Designing a minibinder against a flatworm glucuronosyltransferase

An exposed strand needs partners for its backbone hydrogen bonds, greasy side chains need cover, and charged groups are costly to take out of water. This site on galactosylgalactosylxylosylprotein 3-beta-glucuronosyltransferase, from Platyhelminthes, presents all of these problems close together. Every structure and outcome here is a computed prediction, untested by experiment.

Target sequence: MRNNEPYWWRPKGIAQRNLGLQWIRRTLVYGRDRGVLYIADDDNTYDIQLFEEIRSTKRVSTWPVAFAGELPWEGCVTSQKNRTSITRMWTAYKPDRPFPIDMAGFAVNTDLILKHIHANFDYNRPRGMQESQFLMDLGLRHWSEMEPKANGCQQILVWHTRTADPLLATWRRLESQGVLVPPMEDTV

Starting binder, 66 residues: MTFILFIGPDYIVLVIGDNPVKVPVGTDPKEFAKAVEKALEESDEDEDADDIFEKVAKALEALKKQ

A model of the two together, with the target as the first chain:
Amino acid sequence: MRNNEPYWWRPKGIAQRNLGLQWIRRTLVYGRDRGVLYIADDDNTYDIQLFEEIRSTKRVSTWPVAFAGELPWEGCVTSQKNRTSITRMWTAYKPDRPFPIDMAGFAVNTDLILKHIHANFDYNRPRGMQESQFLMDLGLRHWSEMEPKANGCQQILVWHTRTADPLLATWRRLESQGVLVPPMEDTV
Amino acid sequence: MTFILFIGPDYIVLVIGDNPVKVPVGTDPKEFAKAVEKALEESDEDEDADDIFEKVAKALEALKKQ
């Protein structure tokens, strides 16, 4: 098992993702074959509820991911008034990303992949832009177009087991500056 | 190690190494464990097949519930 090597240094991650996209495009027929793409990692821990929920993805769904974004969790936030609409995104890692989400934090209906044959992953993208560029190439223009899962972004269904204390340093600094931690839901 | 999980109506597809592996719902657990182990042996990765089995089993079980 790879315990300490950064996965983003390995060209196989990009190649494996692109092979999956290629399989979808060669094998599935738009409008006929139903399916959802999810990019998994053997270093993550998953609750079975995640796999149950993503099957109903109409375009792109998302949920919070624990130990990501240099925080205890990063991802979508919804309000008590509307659990089906994302009101903001929560992260400390490059918060100006068009889609500030982790690779483990979204799923894609395969018809969208069939419709947008140019969408891929590319080793040469700027750091942090793999998810954002992929989703933009799939035709999304803003993170509010994503479909919240995990009970309106209120639950953690996936954990990065490799998150370490250095990833939490930003959170500790924000706390020391008095920045209020939002709940996993917005109040209205 | 990254692996792709395509979740169809009654099967999943894994990409391990260079080849996709299709696993229908109801596949004998011993048979799919052998397929995953073979794919890992053909790759140059030192991955623990038990973690992959657990995640695939969860995905297959989720297909049955819906």
């Amino acid at each position: 098992m790879r315990n300490n090597e950064p996965y983003w240094w390995r060209p196989k991650g990009i190649a494996q993702r692109n092979l999956g996209l290629q399989w979808i495009r060669r094998t599935l027929v738009y409008g006929r074959d139903r399916g959802v793409l999810y990019i998994a990692d053997d270093d993550n821990t998953y609750d079975i509820q995640l796999f149950e929920e993503i099957r109903s993805t109409k375009r792109v769904s998302t949920w919070p991911v624990a130990f990501a974004g240099e925080l205890p969790w990063e991802g979508c936030v919804t309000s008590q008034k509307n659990r089906t609409s994302i009101t903001r995104m929560w992260t400390a890692y490059k918060p100006d990303r068009p889609f500030p989400i982790d690779m483990a934090g979204f799923a894609v209906n395969t018809d969208l992949i069939l419709k947008h044959i140019h969408a891929n992953f590319d080793y040469n993208r700027p750091r942090g832009m793999q998810e954002s560029q992929f989703l933009m190439d799939l035709g999304l223009r803003h993170w509010s177009e994503m479909e919240p899962k995990a009970n309106g972004c209120q639950q953690i269904l996936v954990w990065h087991t490799r998150t370490a204390d250095p990833l939490l340093a930003t959170w500790r600094r924000l706390e020391s500056q008095g920045v209020l931690v939002p709940p996993m839901e917005d109040t209205v | 190690m990254t692996f792709i999980l395509f979740i169809g109506p009654d099967y999943i597809v894994l990409v391990i190494g260079d080849n996709p592996v299709k696993v229908p719902v109801g596949t004998d657990p011993k048979e799919f464990a052998k397929a995953v182990e073979k794919a890992l042996e053909e790759s140059d990765e030192d991955e623990d097949a038990d973690d992959i089995f657990e995640k695939v089993a969860k995905a297959l079980e989720a297909l049955k519930k819906q």

The binder's first strand pairs with the target strand running from Val36 to Ala40, while its second helix lies against the target's Tyr46, Ile48 and Phe51. Each design is made from, and compared with, the best so far, called the reference. Changes are always in the binder.

What happens on changing isoleucine 7 to methionine, in the first strand?

Prediction: The change is predicted to impair binding. Ile7 pairs its backbone with target Val36 and rests against target Ile54. The methionine design has no reliable placement on the target, so its contacts cannot explain the result. The starting binder remains the reference.

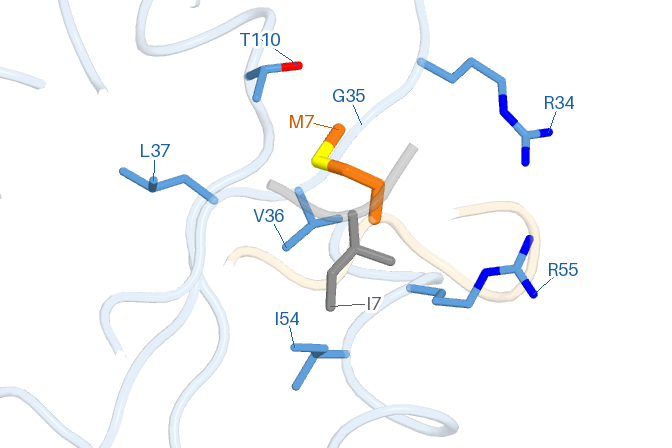
Isoleucine 7 to methionine, laid onto the earlier pose near target Val36 and Ile54, with the old side chain gray, the new one orange and target residues blue. Each close-up shows one of several predicted models, with close polar atoms joined by dashes; the text counts only contacts that most of the models share.

How does the second helix respond to changing lysine 58 to leucine?

Prediction: This is predicted to improve binding greatly. Lys58 hydrogen bonds to the backbone of target Tyr46 and lies against Ile48 and Phe51. Leucine gives up that bond and nestles against Tyr46 and Phe51, probably covering this aromatic patch without the cost of burying a charge. This design becomes the reference.

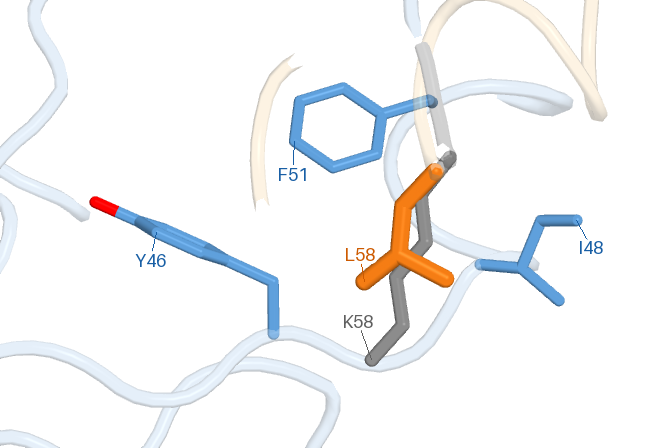
Lysine 58 to leucine, with target Tyr46, Ile48 and Phe51.

What about leucine 58 to phenylalanine?

Prediction: The change is predicted to be very harmful. Phenylalanine touches target Ile48 in place of Tyr46 and Phe51, and binder Met1 and Pro9 lose hydrogen bonds to target Asp41 and Arg55. The rigid ring seems not to fit where leucine does. Leu58 stays.

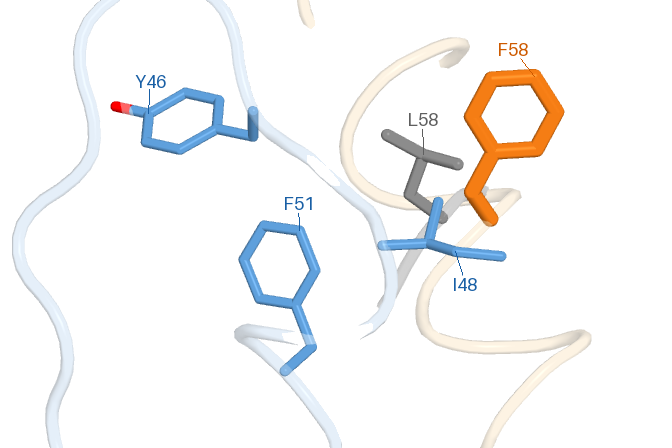
Leucine 58 to phenylalanine, with target Tyr46, Ile48 and Phe51.

What follows from changing phenylalanine 6 to histidine, proline 20 to glycine and lysine 65 to arginine?

Prediction: Together they are predicted to be helpful. In the first strand, His6 keeps contact with target Leu28, Gly35 and Thr110 and adds a hydrogen bond to Thr110. Both His6 and the third strand's Gly20 largely give up contact with target Trp23. In the second helix, Arg65 keeps the salt bridge to target Glu52 and also reaches Ile48. No single change can take the credit, and all three enter the reference.

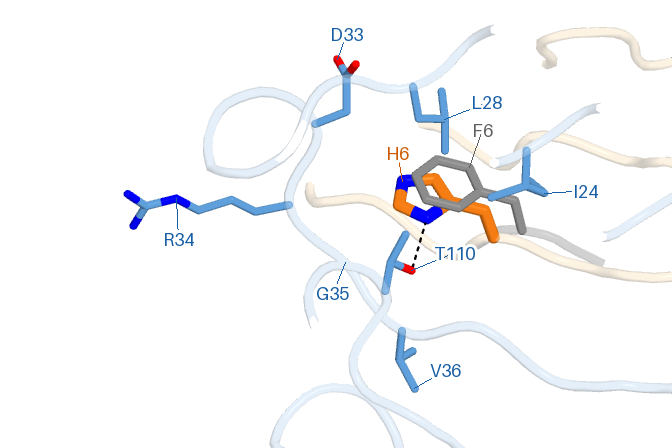
Phenylalanine 6 to histidine, with target Leu28, Gly35 and Thr110.

What is the effect of changing glutamate 45 to glutamine, in a loop?

Prediction: It is predicted to be harmless, with no gain either. Glu45 forms a salt bridge with target Lys12 and a hydrogen bond with Gln16, whereas glutamine only grazes Gln16. Water may replace these interactions at little cost. The reference keeps Glu45.

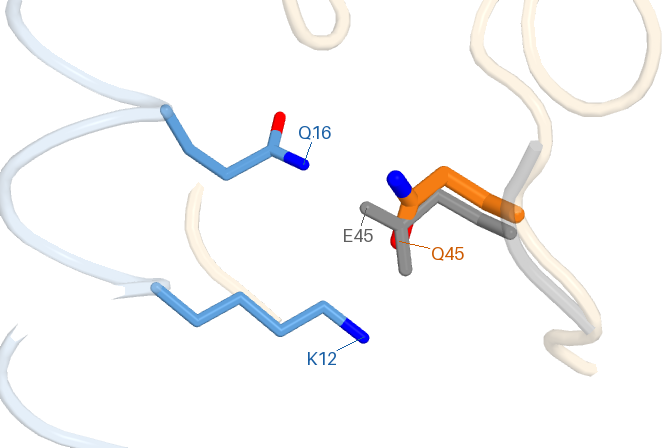
Glutamate 45 to glutamine, with target Lys12 and Gln16.

How does leucine 5 to phenylalanine fare in the first strand?

Prediction: It is predicted to impair binding severely. The backbone still pairs with target Tyr38, and the ring adds contacts with Tyr38, Ala40 and Phe51. However, binder Met1, Phe3 and Ile7 lose contacts with target Asp41, Asp42 and Val36, respectively. The extra bulk may unsettle the strand on either side. Leu5 stays.

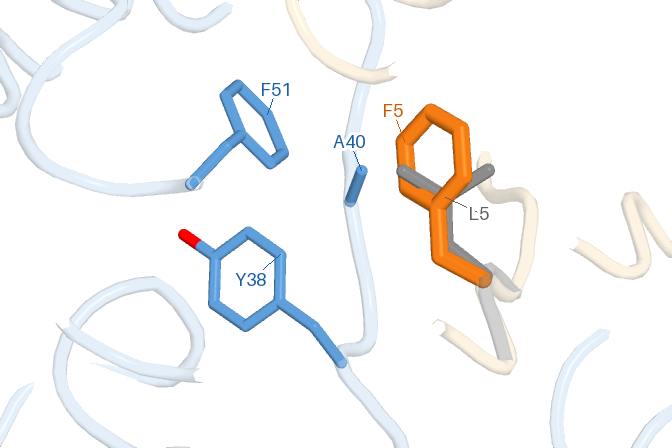
Leucine 5 to phenylalanine, with target Tyr38, Ala40 and Phe51.

What comes of changing threonine 2 to serine, histidine 6 to phenylalanine and glycine 20 to proline?

Prediction: The set is predicted to be harmful. Ser2 hydrogen bonds to target Arg17 and Asp41, but lacks threonine's bond to the Ala40 backbone and its contacts with Gly13 and Gln16. Binder Phe6 and Pro20 regain target Trp23, while the hydrogen bond to Thr110 disappears. The blame cannot be divided, and the reference stands.

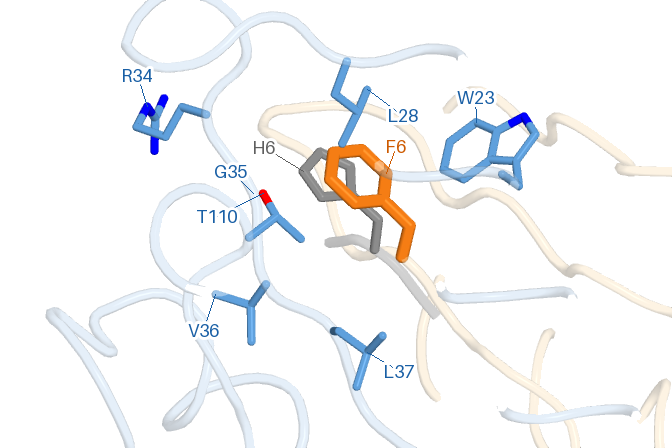
Histidine 6 to phenylalanine, with target Trp23, Leu28, Gly35 and Thr110.

What does changing lysine 55 to arginine do in the second helix?

Prediction: Despite conserving the charge, it is predicted to be very harmful. Lys55 hydrogen bonds to the backbone of target Asp42 and Asn44 and lies against Asp42 and Tyr46. Arginine retains only the Tyr46 contact. In this setting, its broader tip apparently fails to engage the loop's carbonyl oxygens. Lys55 stays.

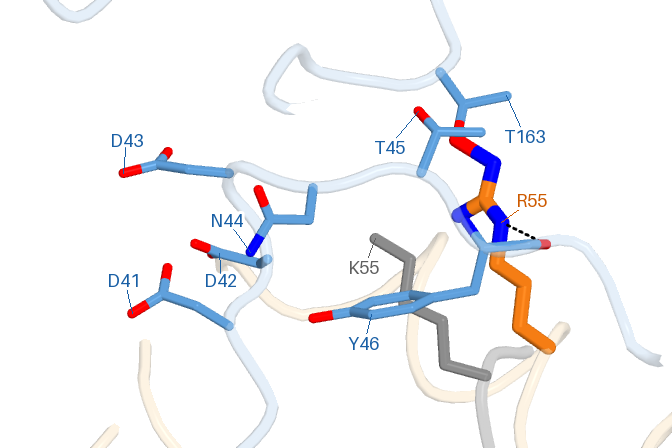
Lysine 55 to arginine, with target Asp42, Asn44 and Tyr46.

Consider threonine 2 to glutamine, glutamate 42 to aspartate and serine 43 to alanine: what is their joint effect?

Prediction: They are predicted to improve binding. Gln2 trades threonine's bond to the target Ala40 backbone for one to Arg17, and lies along Arg17, Ile39 and Asp41. In the binder's first helix, position 42 has no lasting target contact before or after, and Ala43 just brushes target Gln16. Gln2 is the most visible difference, but its effect is not isolated. All three join the reference.

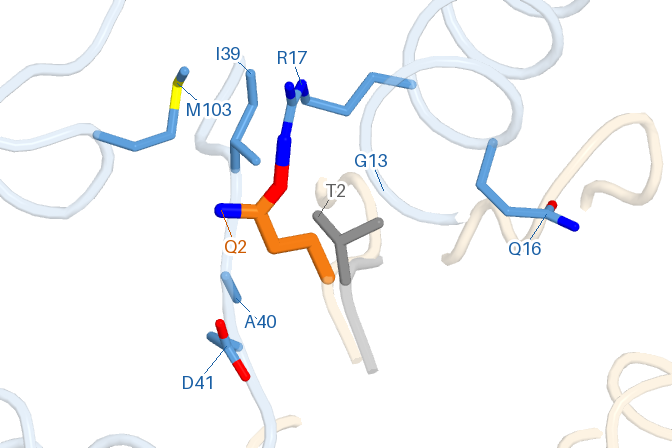
Threonine 2 to glutamine, with target Arg17, Ile39, Ala40 and Asp41.

What results from changing glycine 20 to phenylalanine in the third strand?

Prediction: A large impairment of binding is predicted. The ring rests on target Trp23, which glycine scarcely reaches. Meanwhile, binder His6 loses its hydrogen bond to target Thr110, and binder Gln2 and Ile4 lose packing against Arg17 and Leu21. Making room for the ring may disturb the first strand. The binder keeps Gly20.

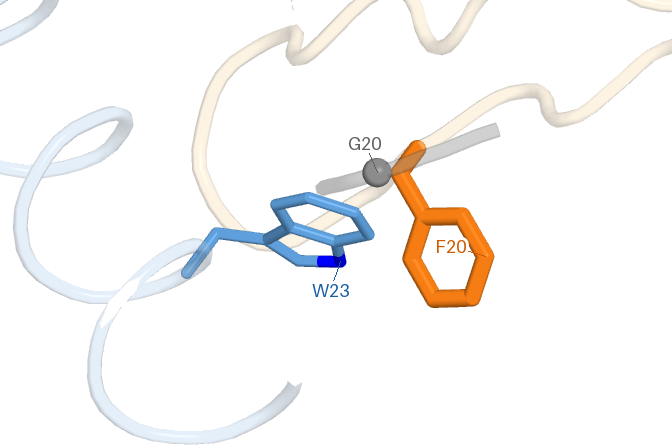
Glycine 20 to phenylalanine, with target Trp23.

How do methionine 1 to glutamate, isoleucine 16 to tryptophan and glycine 17 to glutamine work together?

Prediction: They are predicted to impair binding. Glu1 gains a hydrogen bond to target Gln16 but loses the one to Asp41. Trp16, like isoleucine, hardly meets the target. Gln17 keeps glycine's bond to target Gln16 but loses its backbone pairing with target Gly20. Those lost bonds may matter, though no one change is singled out. None is kept.

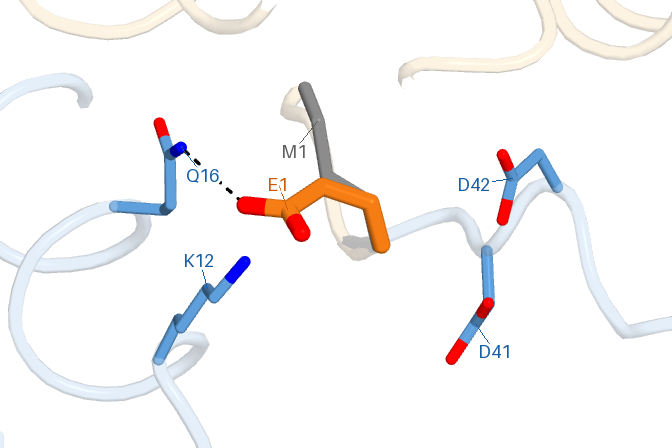
Methionine 1 to glutamate, with target Gln16, Asp41 and Asp42.

What happens with isoleucine 4 to valine, isoleucine 52 to glutamate and leucine 63 to isoleucine?

Prediction: This combination is predicted to be very harmful. The shorter Val4 still touches target Gly20 and Leu37 but no longer Arg17 or Leu21. In the second helix, Glu52 leaves target Asp42 and forms a salt bridge with Arg10, while Ile63 moves from target Arg55 to Phe51. The whole binder shifts, obscuring the cause. The reference is unchanged.

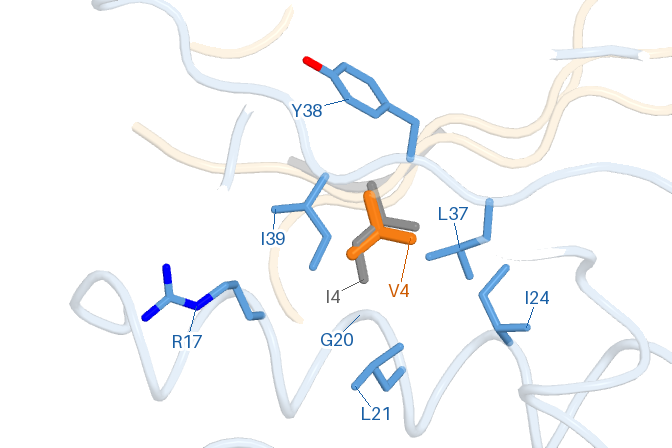
Isoleucine 4 to valine, with target Arg17, Gly20, Leu21 and Leu37.

What does the first strand make of isoleucine 7 to phenylalanine?

Prediction: The change is predicted to be harmless. Backbone pairing with target Val36 survives, and the side chain moves from Val36 to Phe51, Ile54 and Arg55. There seems to be room for a ring, so size alone is unlikely to explain the methionine result. With no clear gain, Ile7 stays.

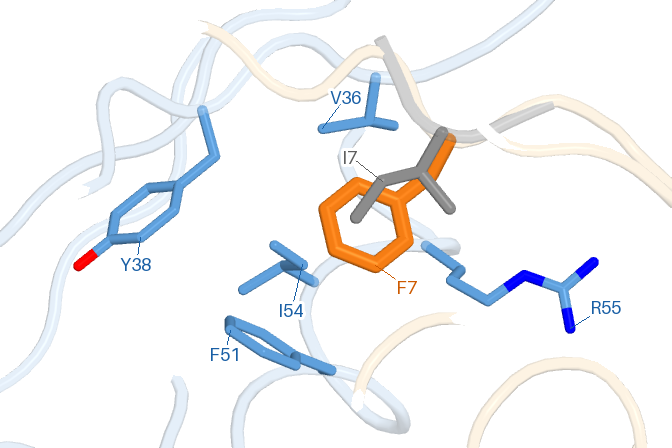
Isoleucine 7 to phenylalanine, with target Val36, Phe51, Ile54 and Arg55.

What is the result of changing glutamate 47 to alanine, lysine 55 to arginine and glutamine 66 to arginine?

Prediction: Binding is predicted to stay about the same. Ala47 removes a negative charge near target Asp42, and Arg66 loses glutamine's hydrogen bond to target Arg55. This time the binder's Arg55 hydrogen bonds to the backbone of target Asp41, Asp42 and Asn44. That may be why arginine is tolerated here, although which companion change allows it is unclear. The reference stands.

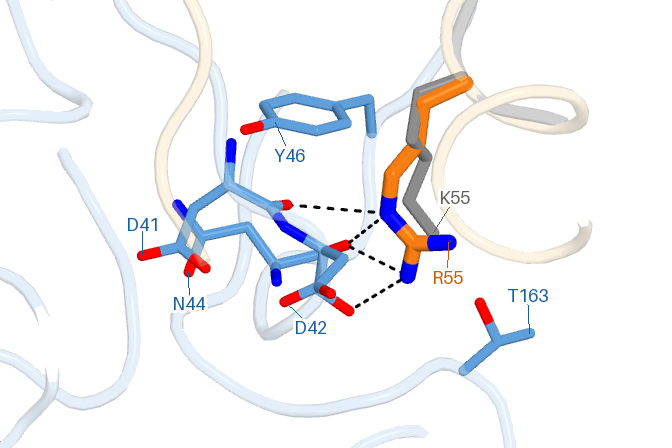
Lysine 55 to arginine, with target Asp41, Asp42, Asn44 and Tyr46.

What follows from glutamate 45 to aspartate, glutamate 47 to glutamine and leucine 58 to alanine?

Prediction: The three are predicted to impair binding greatly. Asp45 loses the bonds to target Lys12 and Gln16, and Gln47 removes the like charge beside target Asp42. Ala58 touches only target Phe51, abandoning Tyr46 and Ile48. Since losing the Glu45 bonds earlier made little difference, the small alanine is the likeliest cause, though it is not tested alone. None is carried forward.

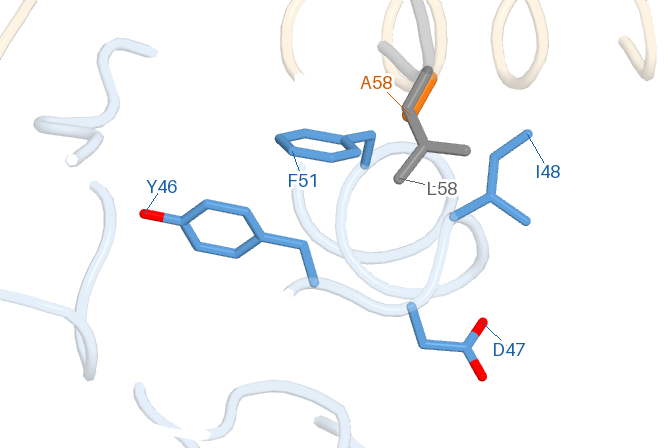
Leucine 58 to alanine, with target Tyr46, Ile48 and Phe51.

What does histidine 6 to phenylalanine do by itself?

Prediction: It is predicted to be harmless. Phenylalanine loses the hydrogen bond to target Thr110, but still lies against Leu28, Gly35 and Thr110 and adds Arg34. The bond therefore seems dispensable, and the earlier grouped results probably owe more to their other changes. His6 stays.

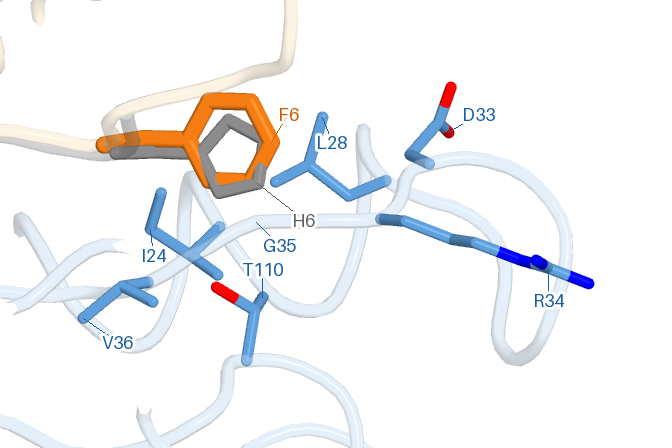
Histidine 6 to phenylalanine, with target Leu28, Arg34, Gly35 and Thr110.

How does lysine 55 to phenylalanine fare?

Prediction: The change is predicted to be very harmful. The ring contacts target Ala40, Tyr46 and Phe51 but cannot make lysine's hydrogen bond to the Asn44 backbone. Taken with both arginine designs, this suggests that the position needs a donor that reaches the target loop. The reference keeps Lys55.

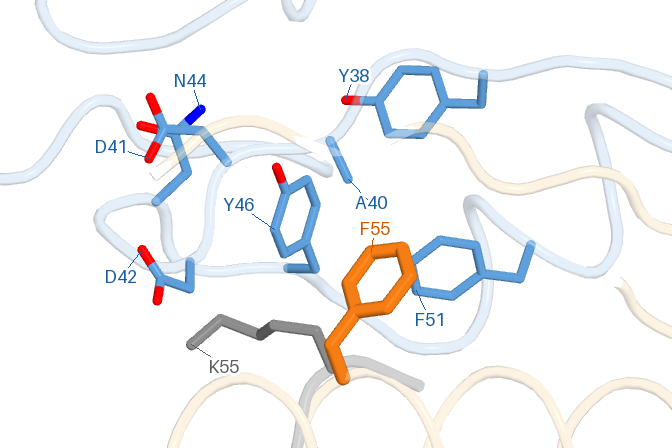
Lysine 55 to phenylalanine, with target Ala40, Asn44, Tyr46 and Phe51.

The best design overall carries Gln2, His6, Gly20, Asp42, Ala43, Leu58 and Arg65. It is predicted to bind far better than the starting binder, with a confidently modelled interface.

Final sequence: MQFILHIGPDYIVLVIGDNGVKVPVGTDPKEFAKAVEKALEDADEDEDADDIFEKVALALEALKRQ

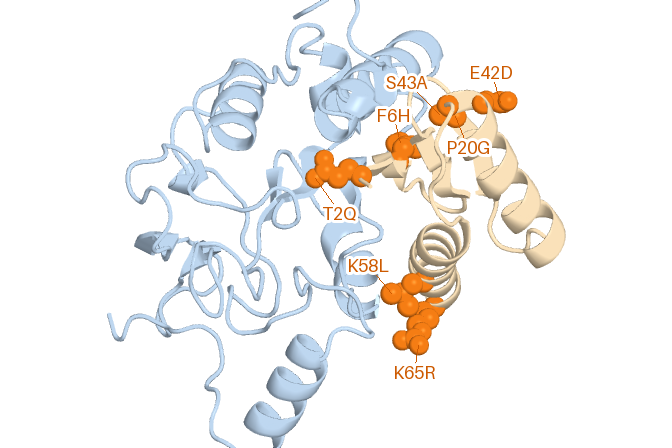
The whole final complex, with the target pale blue, the binder pale orange and side chains that differ from the start as orange spheres.

The predictions favor a binder whose positions 3, 5 and 7 pair through their backbone with target Ala40, Tyr38 and Val36. Along this strand, leucine is preferred to phenylalanine at 5, either histidine or phenylalanine suits 6, and isoleucine or phenylalanine suits 7. On the second helix, position 58 favors a medium-sized aliphatic side chain against target Tyr46 and Phe51, and position 55 favors a donor to the backbone around target Asn44, most dependably lysine. Gln2, Ile4, Gly20 and Arg65 belong to the favored design, but their evidence comes largely from grouped changes. The salt bridge from binder Glu45 appears optional.

The predictions argue against phenylalanine at binder positions 5, 20, 55 and 58, methionine at 7, and lysine or probably alanine at 58. On this target, added contact is not enough when it comes at the expense of the strand's seating or the hydrogen bonds to the neighboring loop.